The target was a bacterial potassium/proton antiporter regulatory subunit of the CPA2 family.

Target sequence: MSNVKETDLIGIGKKYQLETSYGDNVVIVIHDDGRRELYNYDEAENESRCVLTLNDEESRQVAGIIGGLSYKPKALETIEVALDDLMIEWYKVPNESKAITKTIGELEVRKMTGASIIAAINQDETIINPGPDYIISSGITLIVAGKRNHIKLLKQILLDK

Starting minibinder sequence: GLTPEEKSYFVAIGALMMNLTPEQKAKAADALEKFVDFYKENGGKDLSPETKEVVDKFLDELLDYVKNGEDDFDFDFDELLNQ

The two are predicted to dock like this:
Amino acid sequence: MSNVKETDLIGIGKKYQLETSYGDNVVIVIHDDGRRELYNYDEAENESRCVLTLNDEESRQVAGIIGGLSYKPKALETIEVALDDLMIEWYKVPNESKAITKTIGELEVRKMTGASIIAAINQDETIINPGPDYIISSGITLIVAGKRNHIKLLKQILLDK
Amino acid sequence: GLTPEEKSYFVAIGALMMNLTPEQKAKAADALEKFVDFYKENGGKDLSPETKEVVDKFLDELLDYVKNGEDDFDFDFDELLNQ
Repeated sequence: MSNVKETDLIGIGKKYQLETSYGDNVVIVIHDDGRRELYNYDEAENESRCVLTLNDEESRQVAGIIGGLSYKPKALETIEVALDDLMIEWYKVPNESKAITKTIGELEVRKMTGASIIAAINQDETIINPGPDYIISSGITLIVAGKRNHIKLLKQILLDK
Repeated sequence: GLTPEEKSYFVAIGALMMNLTPEQKAKAADALEKFVDFYKENGGKDLSPETKEVVDKFLDELLDYVKNGEDDFDFDFDELLNQ
């Protein structure tokens, strides 16, 4: 678990700070008026630069995307509940993923995680139910289905391997 | 036309249903029917008549596939993806 520092900014809002596993220092300010500001703290310059300002609605969208949750209409959630809280998630494969150039079969996704890759999307094509010979490429979005913990394992395999 | 997000959403629902066991399809059928009804009433208001016809065909065929226990979902996803 990341160690997040929380600070009250009296009269302004709340500040959250964390250091990522990649060495980035992220500062998030949630203002009392509903704005969210994201800063990148540059240790070498001892400076923070505001990278993004989001309203409440935009922040919920970004949080869903960053957290590996694609936009899901409320009605899709009803289907997930009917299937014993099965989750459907859009996962864009990071450019640094070690899974790039490997096939789905080589990763043994279902065996290792219990989750399934049910579609693959890039800018030029969409593949429904890609087979074990399907090659993971940079920039692809995978649609995955499974229990929450199984999807977490799948994401770890895609990032590490 | 459909946004890339709308296309991926329909792909996700279609692909999910194709991966369900018959028992899971039975569990999902009522929820899917409610989704189809909701979308037809609320979700497609800005679509051209041509795009709406393709989406409605997709949703109706998907619901029929799930409710009737068919072996295969034969809808041509390129029809949807080209909208």

All structures were computer models, and all effects on binding were predicted from them rather than measured.

## Step 1: Positions 8, 16, 19 and 35

The binder replacements Ser8→Ile, Leu16→Phe, Asn19→Tyr and Phe35→Tyr together raised predicted affinity. On helix 1, Ile8 gave up serine's hydrogen bond to target Trp90 but kept the packing and added Ile121 and Thr141. Phe16 retained target Leu86 and Ile88 and extended to Leu83, Met87, Ile118 and Ala145. Tyr19 stayed on target Ile118, trading a hydrogen bond to Asn129 for contact with Ser116 and Ala145. On helix 2, Tyr35 remained against target Ala75.

Fuller coverage of this hydrophobic surface probably outweighed the lost hydrogen bonds, although no single replacement could be credited. The variant became the template for further changes.

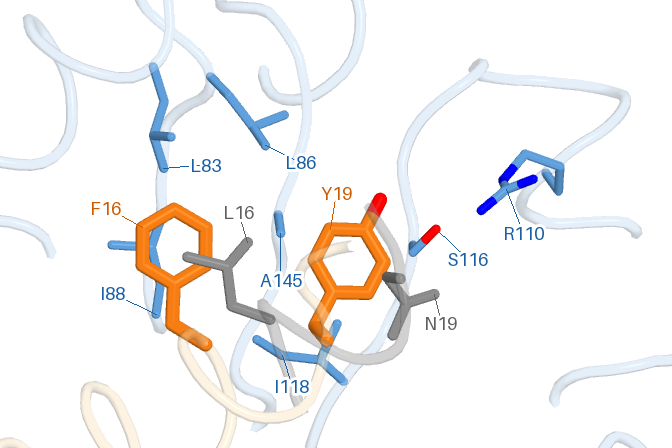
Leu16→Phe and Asn19→Tyr near target Leu86, Ile88, Ile118 and Ala145, with old side chains gray, new ones orange and target residues blue. Only one of the repeated predictions is pictured each time, with dashes for its possible hydrogen bonds; the text goes by what most predictions agree on, which may be fewer bonds.

## Step 2: Position 31

Ala31→Glu was predicted to be very harmful. The helix 2 alanine had rested against target Thr78 and Ile79, and the variant could not be placed reliably. A longer, charged side chain probably suited this close, largely nonpolar contact poorly.

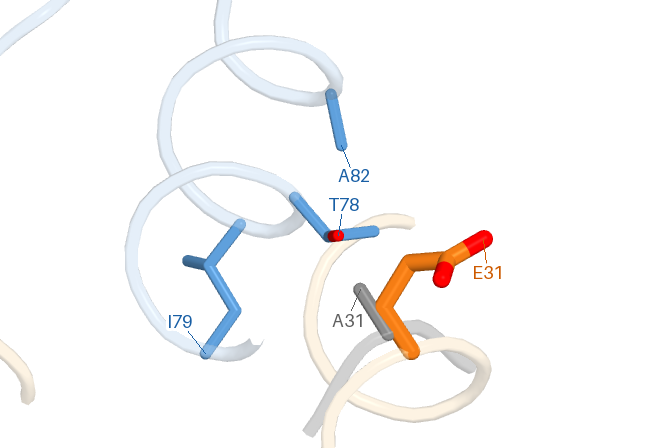
Ala31→Glu, overlaid on the template's pose, beside target Thr78, Ile79 and Ala82.

## Step 3: Position 9

With Tyr9→Gln, the binder was predicted to bind more tightly. The helix 1 tyrosine had touched target Pro73, Leu76 and Trp90, whereas glutamine kept only Pro73, so the contacts did not explain the gain. Gln9 joined the template.

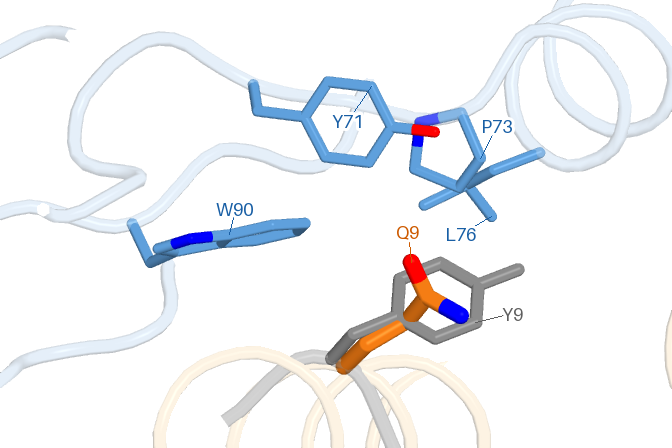
Tyr9→Gln with target Tyr71, Pro73, Leu76 and Trp90.

## Step 4: Positions 8 and 12

Ile8→His and Ala12→His lowered predicted affinity sharply. In the template, Ile8 lay against target Trp90, Ile121 and Thr141, and Ala12, one turn along, against Trp90 and Ile143. No dependable binding arrangement emerged. The polar rings may have crowded or mismatched this patch, but their effects were not separated.

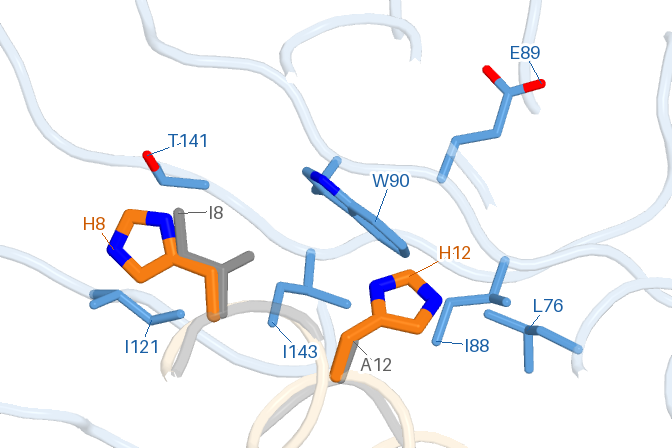
Ile8→His and Ala12→His, superimposed on the template's pose, near target Trp90, Ile121 and Ile143.

## Step 5: Positions 11 and 31

The variant carrying Val11→Ser and Ala31→Trp was predicted to bind far more weakly, and its placement was uncertain. Val11 had covered target Ile121, Thr126 and Ile143, where serine would offer less nonpolar surface. Tryptophan may also have been too bulky for alanine's place against target Thr78 and Ile79.

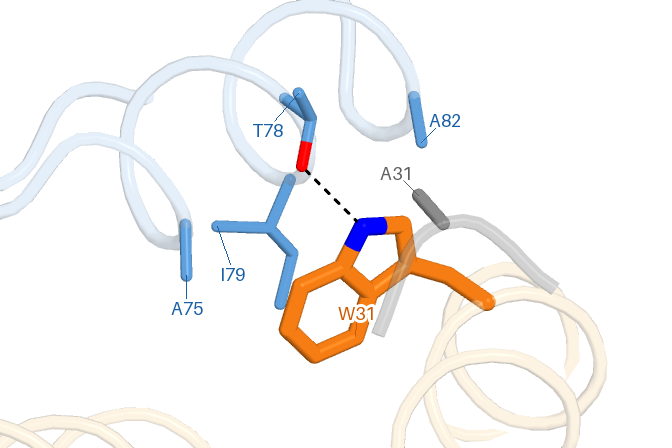
Ala31→Trp beside target Ala75, Thr78, Ile79 and Ala82.

## Step 6: Positions 9, 11, 12 and 16

After Gln9→Leu, Val11→Ala, Ala12→Ile and Phe16→Glu, predicted affinity fell steeply. The model was too uncertain to show new contacts. One plausible cause was the charge introduced where Phe16 had met target Leu83, Leu86, Ile88 and Ile118. Reshaping the binder opposite target Pro73, Trp90 and Ile143 could also have contributed.

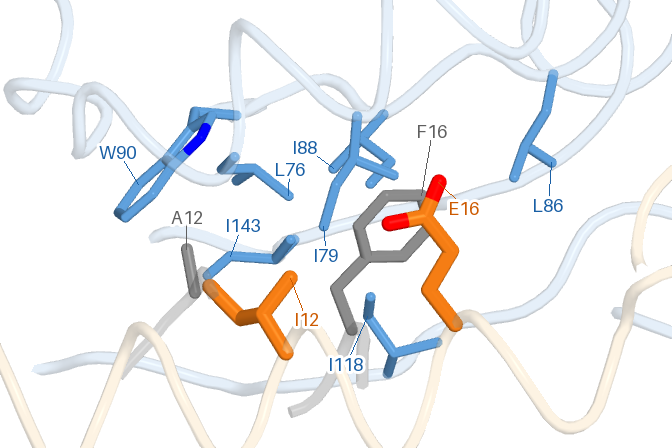
Phe16→Glu and Ala12→Ile among target Leu86, Ile88, Trp90, Ile118 and Ile143.

## Step 7: Positions 5, 8, 13 and 28

Glu5→Gln, Ile8→Tyr, Ile13→Val and Ala28→Lys were jointly predicted to be very harmful, leaving no trustworthy pose. Glu5 had touched target Tyr71, and Ile13 had only grazed Leu76 and Ile79. Larger side chains may have disrupted the fit of Ile8 on target Trp90 or of Ala28 on target Leu83.

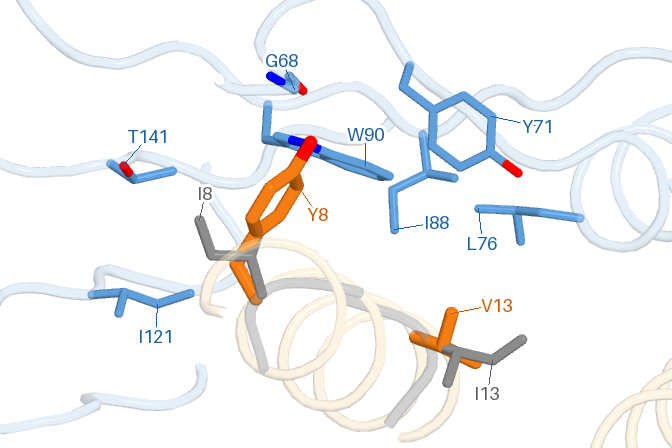
Ile8→Tyr and Ile13→Val, overlaid on the template's pose, near target Leu76, Trp90 and Ile121.

## Step 8: Position 5

Glu5→Tyr left predicted affinity about the same. Near the start of helix 1, the side chain exchanged contact with target Tyr71 for Ile65, apparently an even trade. The template kept Glu5.

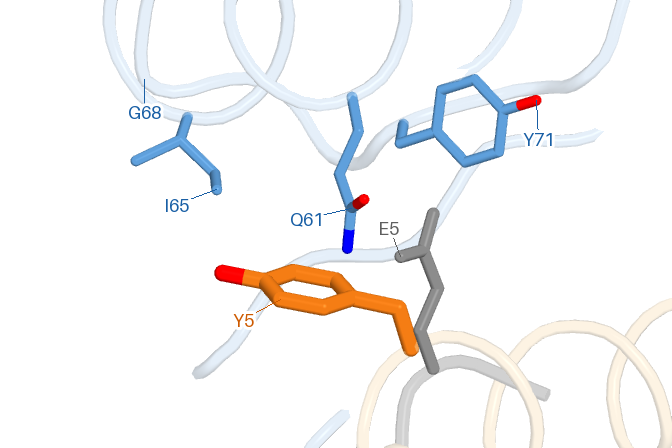
Glu5→Tyr with target Ile65 and Tyr71.

## Step 9: Positions 13, 28, 31 and 32

Combining Ile13→Val, Ala28→Asp, Ala31→His and Leu32→Phe greatly reduced predicted affinity. The binder adopted a different pose, with Val13 and Phe32 on target Ile79 and Asp28 on Leu83. His31 met target Ala82 instead of Thr78 and Ile79. Added bulk and charge on helix 2 may have forced the shift.

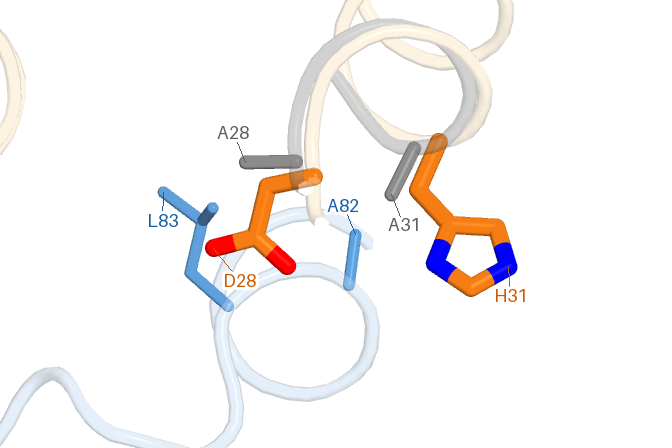
Ala31→His and Ala28→Asp beside target Ala82 and Leu83, with the old binder superimposed on the new pose.

## Step 10: Position 19

Tyr19→Phe was predicted to be harmless but offered no clear gain. Both rings contacted target Ser116, Ile118 and Ala145, suggesting that the hydroxyl contributed little. Tyr19 was retained.

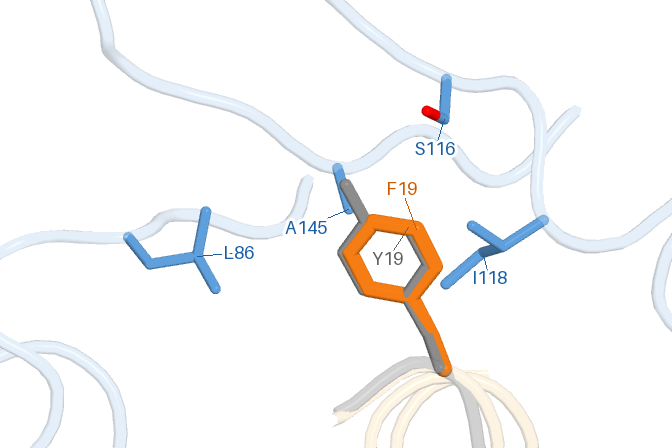
Tyr19→Phe near target Ser116, Ile118 and Ala145.

## Step 11: Position 15

With Ala15→Gln in helix 1, the binder was predicted to bind much more weakly. Glutamine kept alanine's contact with target Ile118, hydrogen-bonded to its backbone and reached Ile128. However, binder Phe16 lost target Ile118 and binder Met18 lost Ile128. The longer side chain seemingly displaced its neighbors, at a cost that new contacts here and elsewhere did not repay.

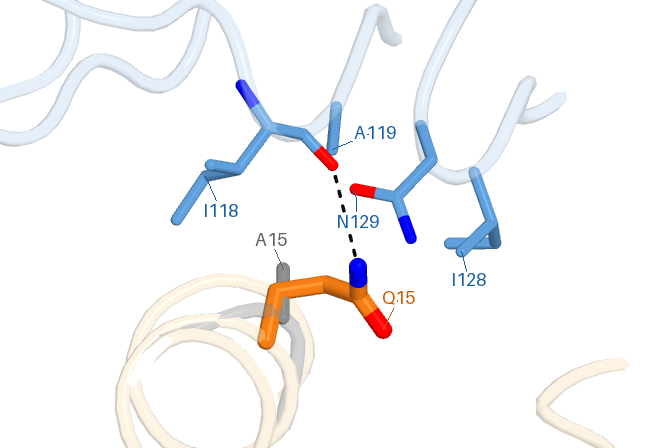
Ala15→Gln with target Ile118, Ala119, Ile128 and Asn129.

## Step 12: Position 12

Ala12→Val caused a large fall in predicted affinity. Valine kept target Trp90 and Ile143 and added Ile88, while binder Tyr19 gained target Leu86. The contacts alone did not explain the loss. A β-branched residue may have fitted the space poorly, and valine also favors helices less than alanine does.

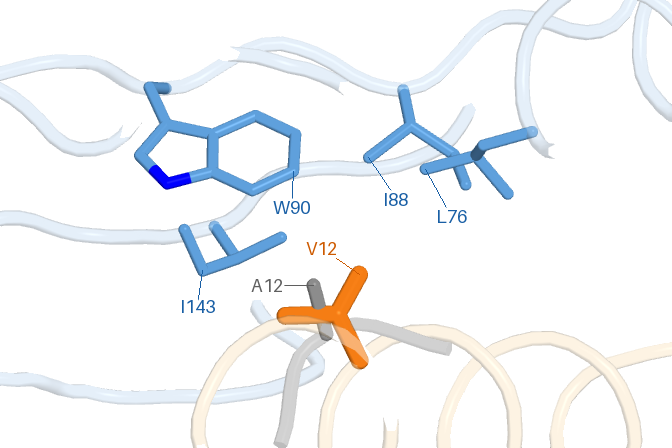
Ala12→Val among target Leu76, Ile88, Trp90 and Ile143.

## Step 13: Positions 12 and 79

Ala12→Gly with Glu79→Leu was predicted to be helpful, and both entered the template. Where alanine had packed against target Trp90 and Ile143, glycine only brushed Ile88 and Ile143. Binder position 79, on helix 4, made no persistent target contact before or after. Relief of crowding would fit the earlier results at position 12, but an indirect effect of Leu79 could not be excluded.

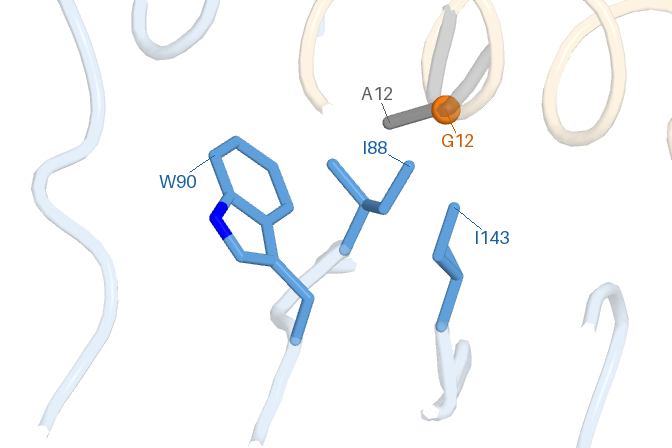
Ala12→Gly beside target Ile88, Trp90 and Ile143.

## Step 14: Positions 20, 24, 27 and 39

Leu20→Met, Gln24→Phe, Lys27→Leu and Tyr39→Val gave far weaker predicted binding and no well-defined complex. Loop residue Leu20 and helix 2 residue Gln24 had both contacted target Leu83, while Tyr39 scarcely reached target Pro73. Leucine could not preserve the salt bridge from Lys27 to target Asp84, which may have been part of the cost.

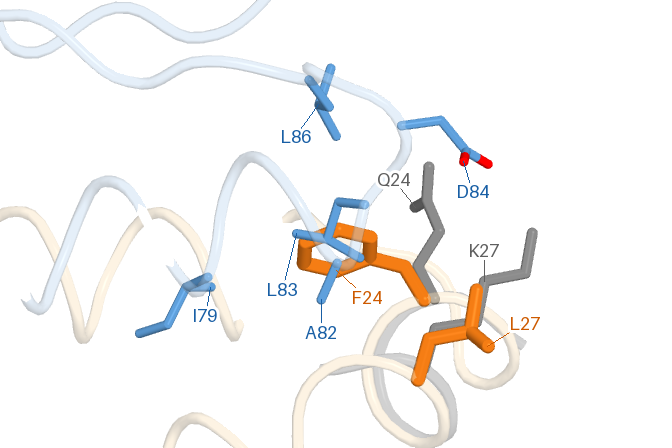
Gln24→Phe and Lys27→Leu, laid over the template's pose, near target Leu83 and Asp84.

## Step 15: Positions 8, 18, 35 and 55

With Ile8→Ala, Met18→Lys, Tyr35→Phe and Val55→Leu, predicted affinity dropped sharply. Ala8 touched target Tyr71 and made a backbone hydrogen bond to Trp90, but lacked isoleucine's packing on Trp90, Ile121 and Thr141. Lys18 lost target Ile128, Phe35 exchanged target Ile79 for Pro73, and position 55 on helix 3 stayed outside the interface. Binder Val11 also lost target Ile143. Reduced coverage of the target's strands probably outweighed the contacts gained.

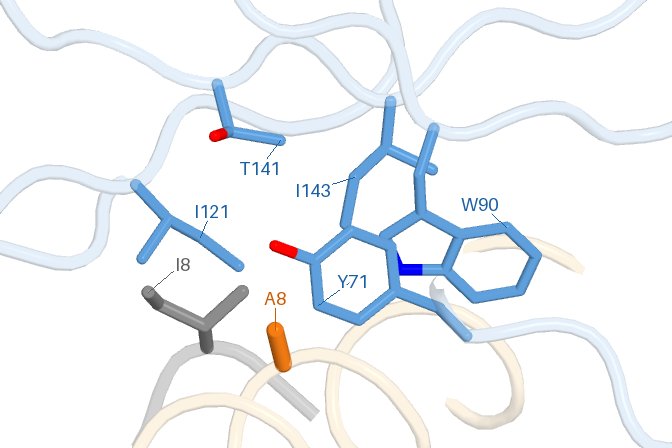
Ile8→Ala with target Tyr71, Trp90, Ile121 and Thr141.

## Final design and target preferences

The best design came from step 13 and was predicted to bind far more tightly than the start, with a confidently modelled interface. It carried Ser8→Ile, Tyr9→Gln, Ala12→Gly, Leu16→Phe, Asn19→Tyr, Phe35→Tyr and Glu79→Leu.

Final sequence: GLTPEEKIQFVGIGAFMMYLTPEQKAKAADALEKYVDFYKENGGKDLSPETKEVVDKFLDELLDYVKNGEDDFDFDFDLLLNQ

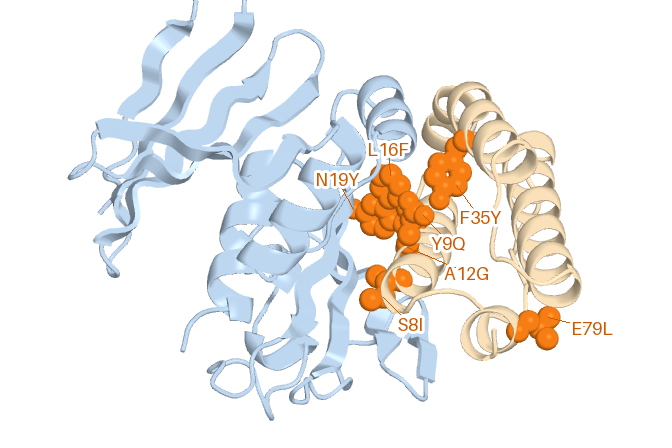
The final complex, with the target pale blue, the binder pale orange and side chains that differ from the start as orange spheres.

The predictions favored a hydrophobic face on binder helix 1 against the target's strands: branched side chains at 8 and 11, phenylalanine at 16, methionine at 18 and tyrosine or phenylalanine at 19. Between these, they favored very small residues, glycine or alanine at 12 and alanine at 15, while glutamine outperformed tyrosine at 9. On helix 2, the best design kept Ala28, Ala31, Leu32 and Tyr35 along the target helix bearing Ile79 and Leu83, with Lys27 paired to target Asp84.

Single replacements argued most directly against valine at 12, glutamine at 15 and glutamate at 31. Less certainly, combined replacements argued against charge at 16, 18 or 28, smaller residues at 8 or 11, rings at 31 and loss of the salt bridge.